Engineer: The target is an anti-sigma factor antagonist from Actinomycetota, and the binder is a nanobody.

Target sequence: MRDTASKLDPTPVPPNVHSHLRVEVRSEPRATVLAVSGELDLASSPALEEALERVRESDPATLILDLRELVFIDSTGLSVLVKADQRARETGKRFGLVNGPSQVQRLLVLTGLTERLTMADTPEELLSGD

Starting nanobody: EVQLVESGGGVVQPGGSLRLSCAASGFSLSDSIMYWYRQAAGIERELIASIESRGNTNYVDSVKGRFTISRDNSENTMYLQMNSLRAEDTGLYYCAAVDFDRSDPYDLPSYWGQGTLVTVSS

Computed backbone of the complex, before any changes:
Amino acid sequence: MRDTASKLDPTPVPPNVHSHLRVEVRSEPRATVLAVSGELDLASSPALEEALERVRESDPATLILDLRELVFIDSTGLSVLVKADQRARETGKRFGLVNGPSQVQRLLVLTGLTERLTMADTPEELLSGD
Amino acid sequence: EVQLVESGGGVVQPGGSLRLSCAASGFSLSDSIMYWYRQAAGIERELIASIESRGNTNYVDSVKGRFTISRDNSENTMYLQMNSLRAEDTGLYYCAAVDFDRSDPYDLPSYWGQGTLVTVSS
Repeated sequence: MRDTASKLDPTPVPPNVHSHLRVEVRSEPRATVLAVSGELDLASSPALEEALERVRESDPATLILDLRELVFIDSTGLSVLVKADQRARETGKRFGLVNGPSQVQRLLVLTGLTERLTMADTPEELLSGD
Repeated sequence: EVQLVESGGGVVQPGGSLRLSCAASGFSLSDSIMYWYRQAAGIERELIASIESRGNTNYVDSVKGRFTISRDNSENTMYLQMNSLRAEDTGLYYCAAVDFDRSDPYDLPSYWGQGTLVTVSS
């Protein structure tokens, strides 16, 4: 019986290219950081929600969502961000966002969500509250 | 019970003006982010303006300088002053609001009015 690891290579094209989202989780001494890249929309939002649910098992005192590599967000994606913020408030935890590119930032401004969400240009700024 | 009721829609010539109103009940405008959306025939509903709880206002480029969002907290009413109207401004105009403090997951915006029709034609 032969191991065919080369035939088990990942599929080169996902079924829905427009919903492609990658979430990278890093556990750091002062925060858990989720770095989000690609497009956050109706099709891809479940992937971020699953990553957020897994992170909640460790119950970090500070959670950072890094949007610097996010190229698109819609109202469904915004709902995921607002739900994460609401959960942190309900459990007494800190939640912050690292600002994304101008098109993502513009939507957050237009919707008035910058009044509600904690945002900064770098993870270090989110942690500098002392 | 939250309720949003728009009024002030109508027929107006290009270059004219209209003032839309959104009367809110069941919550205080002073604690909310409020929105105006519009929907032209065959197009998805689009956000065009917002007013934050602290009074800051935001606009899409297509209406900036022509439309003004405002509110009167004593009347619990939001307004949209629309000047220099164009044919492309024709559509159904909705007010909407966000409720951040609900215990359940929610969509953004949380509450919607029924809409008021604006028609810009000669």

Where is the site?

Analyst: It spans helical surfaces around target V82 and V109 to R116, including the loop residue G112. Numbering is sequential along each chain, with no antibody scheme. All structures and effects on binding are computed estimates, untested by experiment.

Engineer: The start is our reference. Its CDR1 residue I33 rests against target G112. Does I to K at position 33 improve binding?

Analyst: No, predicted binding is far worse. No reliable pose emerges, but a charge may be hard to accommodate in this contact.

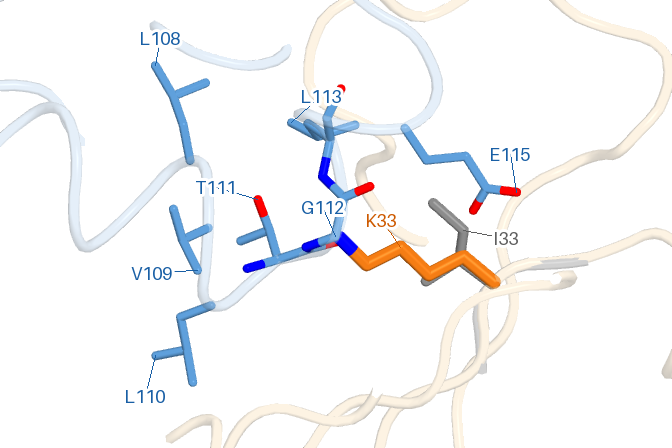
I to K at position 33, overlaid on the reference pose near target G112, with the old side chain gray, the new one orange and target residues blue. Dashes in these pictures mark polar contacts in a single prediction; the text goes by what most predictions agree on, which may be fewer bonds.

Engineer: In CDR3, S103 has no consistent target contact. Predict the consequence of S to F at position 103.

Analyst: Probably much weaker engagement. The binder's placement becomes uncertain, perhaps because the loop cannot fit a bulky ring here.

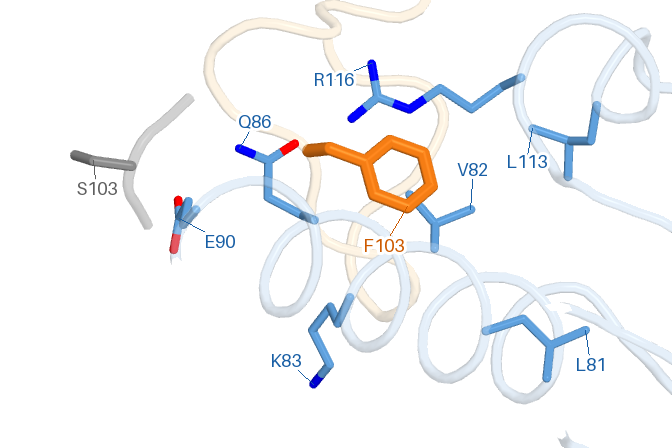
S to F at position 103, overlaid on the reference pose near target V82, K83 and Q86.

Engineer: F100, also in CDR3, packs against target V82, L113 and R116. With F to G at position 100, does the variant bind more tightly than the reference?

Analyst: No, it is predicted to bind far less tightly, with no dependable pose. Glycine probably leaves that largely hydrophobic patch uncovered and loosens the loop.

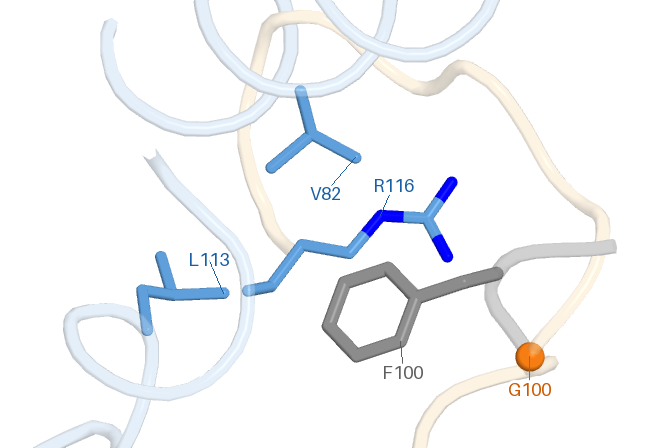
F to G at position 100, overlaid on the reference pose beside target V82, L113 and R116.

Engineer: CDR1's Y35 lies against target T111 and hydrogen-bonds to its backbone. Claim: Y to P at position 35 makes a better binder. Agree or disagree?

Analyst: Disagree; modelled binding is far worse, and the pose is unresolved. Proline lacks both the aromatic ring and the hydroxyl, and may also distort the binder's strand.

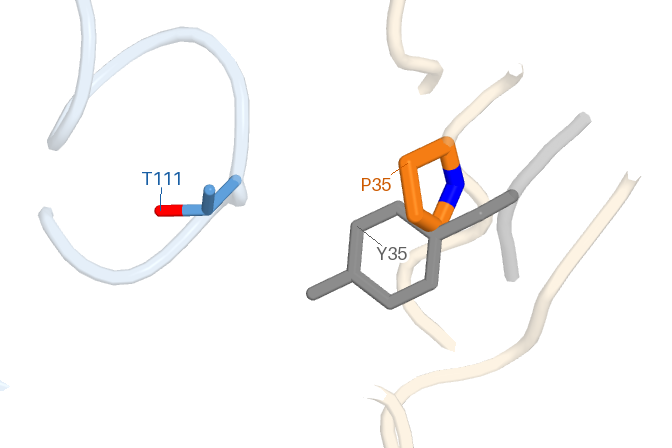
Y to P at position 35, beside target T111.

Engineer: CDR2's E52 touches target G112 and E115, putting two negative charges close together. Tell me whether E to M at position 52 affects binding.

Analyst: It seems to: predicted binding weakens. Methionine touches the same residues, but binder S53 loses its hydrogen bonds to target E115. Removing the repulsion apparently does not make up for those polar contacts.

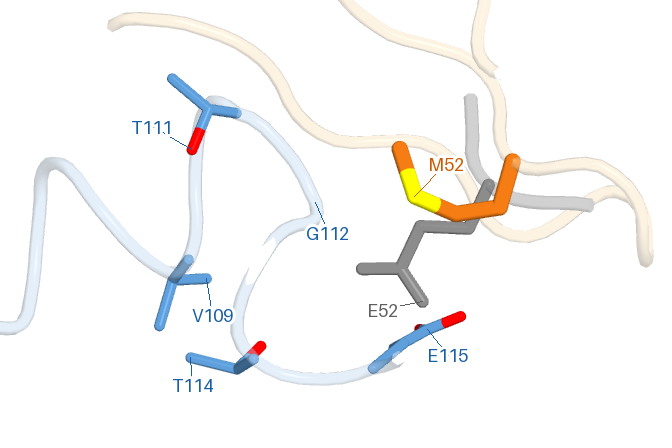
E to M at position 52, near target G112 and E115.

Engineer: Back to binder Y35, with its packing and hydrogen bond at target T111. Does Y to D at position 35 improve binding?

Analyst: No, it makes computed binding much worse. There is no trustworthy pose, but aspartate is probably too short to replace tyrosine, and its charge is costly to bury.

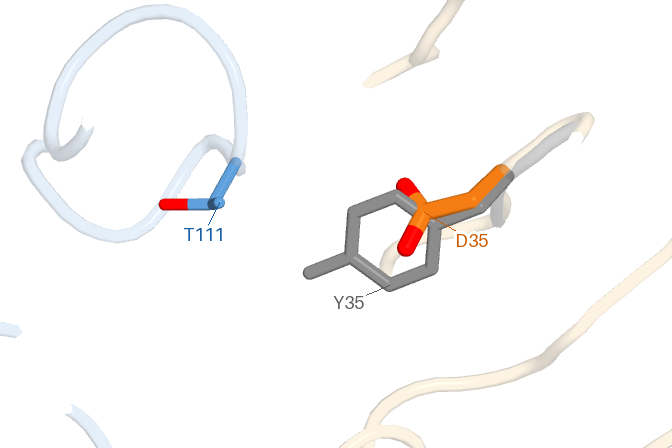
Y to D at position 35, overlaid on the reference pose beside target T111.

Engineer: Y59 in CDR2 only grazes target L110. What do you predict for Y to I at position 59?

Analyst: Probably far weaker engagement, with no settled pose. Such a marginal contact does not explain the loss; the tyrosine may support the nanobody's own structure.

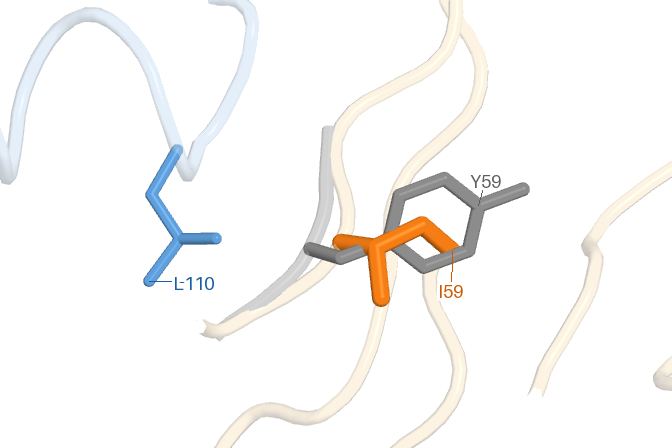
Y to I at position 59, overlaid on the reference pose near target L110.

Engineer: Y to S at position 35 replaces the binder's ring against target T111 with a small side chain that still has a hydroxyl. Does this variant bind more tightly?

Analyst: No, far less tightly in the prediction, and its placement is unclear. Together with proline and aspartate, this suggests that tyrosine's bulk and reach matter.

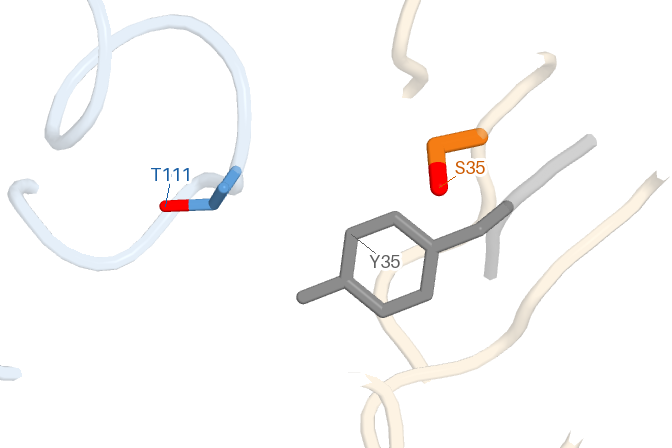
Y to S at position 35, beside target T111.

Engineer: Binder I33 sits against target G112. Claim: I to V at position 33 beats the reference. Agree or disagree?

Analyst: Disagree; predicted binding is about equal. Valine only brushes target T111, G112 and E115. Elsewhere, the backbones of binder F100 and S103 gain hydrogen bonds to target Q86, and binder P105 meets target S79, possibly offsetting the looser fit. The start remains the reference.

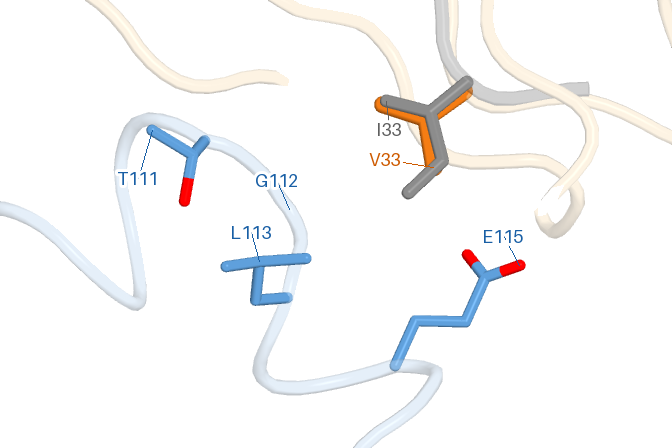
I to V at position 33, near target T111, G112 and E115.

Engineer: CDR3's V98 makes no lasting contact with the target. Tell me whether V to L at position 98 affects binding.

Analyst: It seems to: modelled binding improves, and this becomes the reference. Leucine just reaches target L113, while binder P105 loses contact with target K83. The longer side chain may fill hydrophobic space, though these contacts explain little.

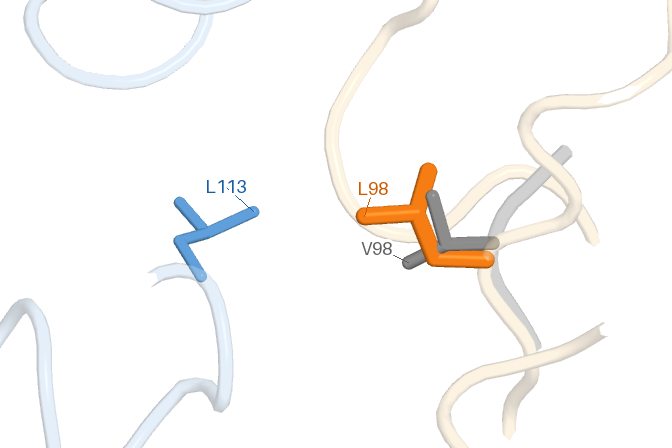
V to L at position 98, near target L113.

Engineer: L29 in CDR1 has no regular target partner. Does L to V at position 29 improve on the new reference?

Analyst: No, it is predicted to be roughly neutral. Valine has no regular partner either, which probably explains why. The swap is not kept.

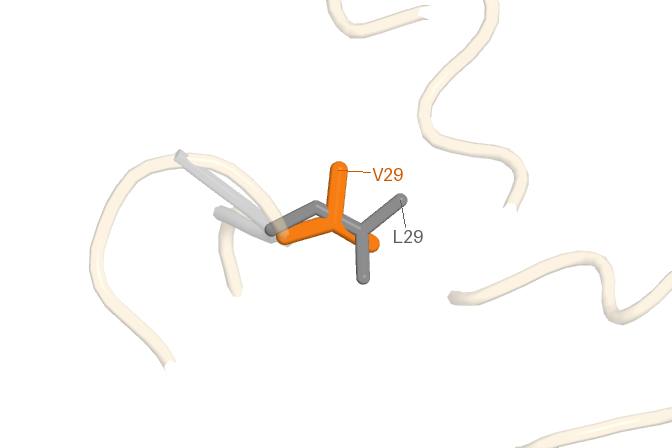
L to V at position 29, with no target residue close enough to show.

Engineer: Binder E52 still lies against target G112 and the like-charged E115. Predict the consequence of E to T at position 52.

Analyst: Probably stronger engagement, so the swap joins L98 in the reference. Threonine keeps both contacts and hydrogen-bonds to target E115. Binder N56 also gains a bond to that glutamate, while binder S53 loses its backbone bond. Methionine removed the charge too, so threonine's small size and hydroxyl likely make the difference.

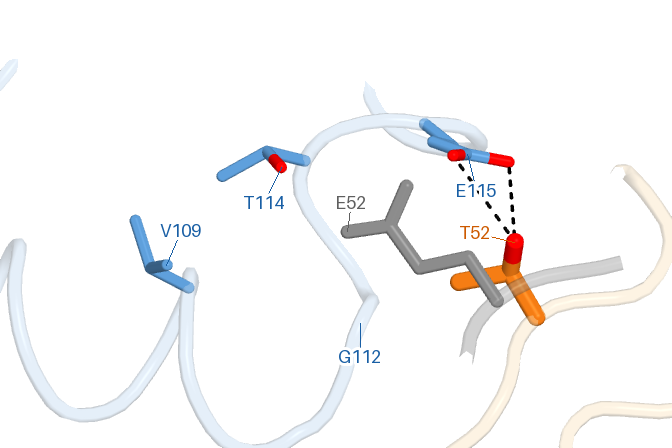
E to T at position 52, near target G112 and E115.

Engineer: In this reference, binder S103 lightly touches target E90. With S to V at position 103, does the variant bind more tightly?

Analyst: Yes, it is expected to, and it becomes the reference. Valine nestles against target V82 and K83. Binder L98 now packs against target V82, and the backbones of binder D104 and Y106 hydrogen-bond to target S79 and T76, respectively, although binder L108 leaves target S79. A compact hydrophobic group seems to seat the loop, whereas phenylalanine, in the starting design, may have been too large.

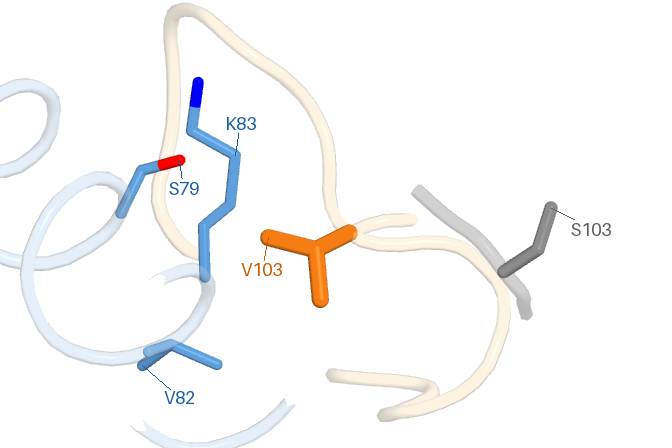
S to V at position 103, with the previous binder overlaid on the new pose near target S79, V82 and K83.

Engineer: Binder I33 still contacts target G112. Claim: I to N at position 33 gives a better binder. Agree or disagree?

Analyst: Disagree; computed binding is about equal, so isoleucine stays. Asparagine hydrogen-bonds to the backbone of target T111. Binder N56 gains packing against target E115, and target S79 gains packing from binder V103 and a backbone hydrogen bond from binder P105. These may simply balance the lost isoleucine contact.

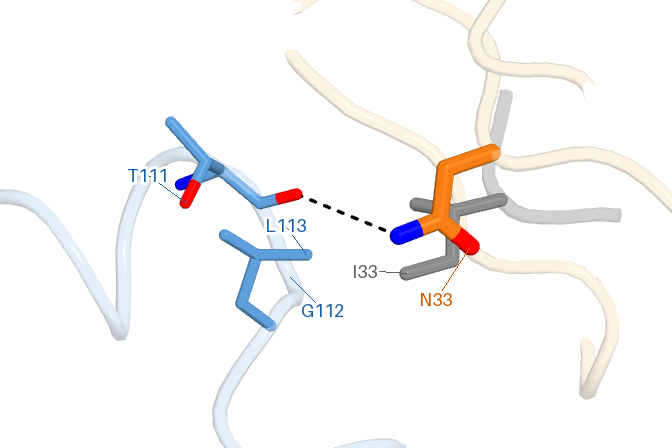
I to N at position 33, near target T111, G112 and L113.

Engineer: This trial puts a ring where binder I33 meets target G112. Tell me whether I to Y at position 33 affects binding.

Analyst: It doesn't appear to in the prediction, and the reference stands. Tyrosine covers target G112 and L113, and binder S50 gains contact with target T111. Since this much bulk is tolerated, lysine's problem was more likely its charge.

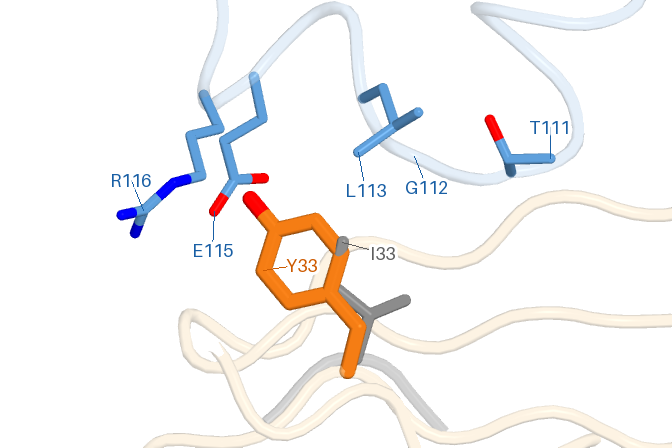
I to Y at position 33, near target T111, G112 and L113.

Engineer: Which design ranks highest overall?

Analyst: The one combining V to L at position 98, E to T at position 52 and S to V at position 103. Its predicted binding is far better than the start's, and its interface is modelled with confidence.

Final nanobody: EVQLVESGGGVVQPGGSLRLSCAASGFSLSDSIMYWYRQAAGIERELIASITSRGNTNYVDSVKGRFTISRDNSENTMYLQMNSLRAEDTGLYYCAALDFDRVDPYDLPSYWGQGTLVTVSS

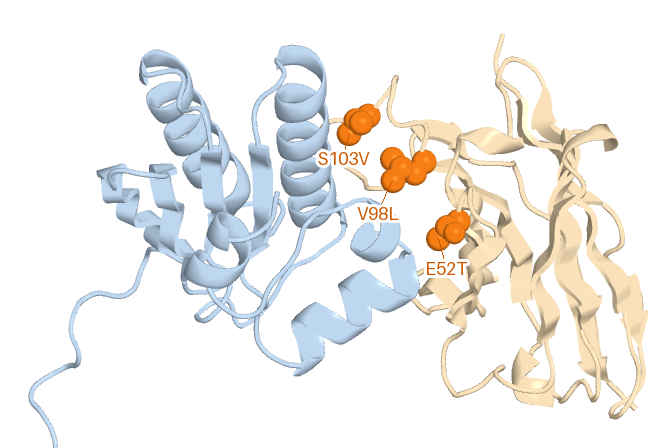
The final complex, with the target pale blue, the binder pale orange and side chains that differ from the start as orange spheres.

Engineer: What does this target want from a binder?

Analyst: The predictions favor aromatic anchors: binder Y35 against target T111, and binder F100 against target V82 and R116. They favor leucine at binder position 98 and valine at 103 around target V82, and a small hydrogen-bond donor at binder position 52 facing target E115. Binder L47, S50, N58 and V60 line target V109 to T111, though no swap probes them.

On the binder, position 33 accepts varied uncharged side chains, and Y59 is worth keeping despite its slight contact. The predictions argue against lysine at 33, methionine at 52, phenylalanine at 103, and giving up the aromatic ring at 35 or 100.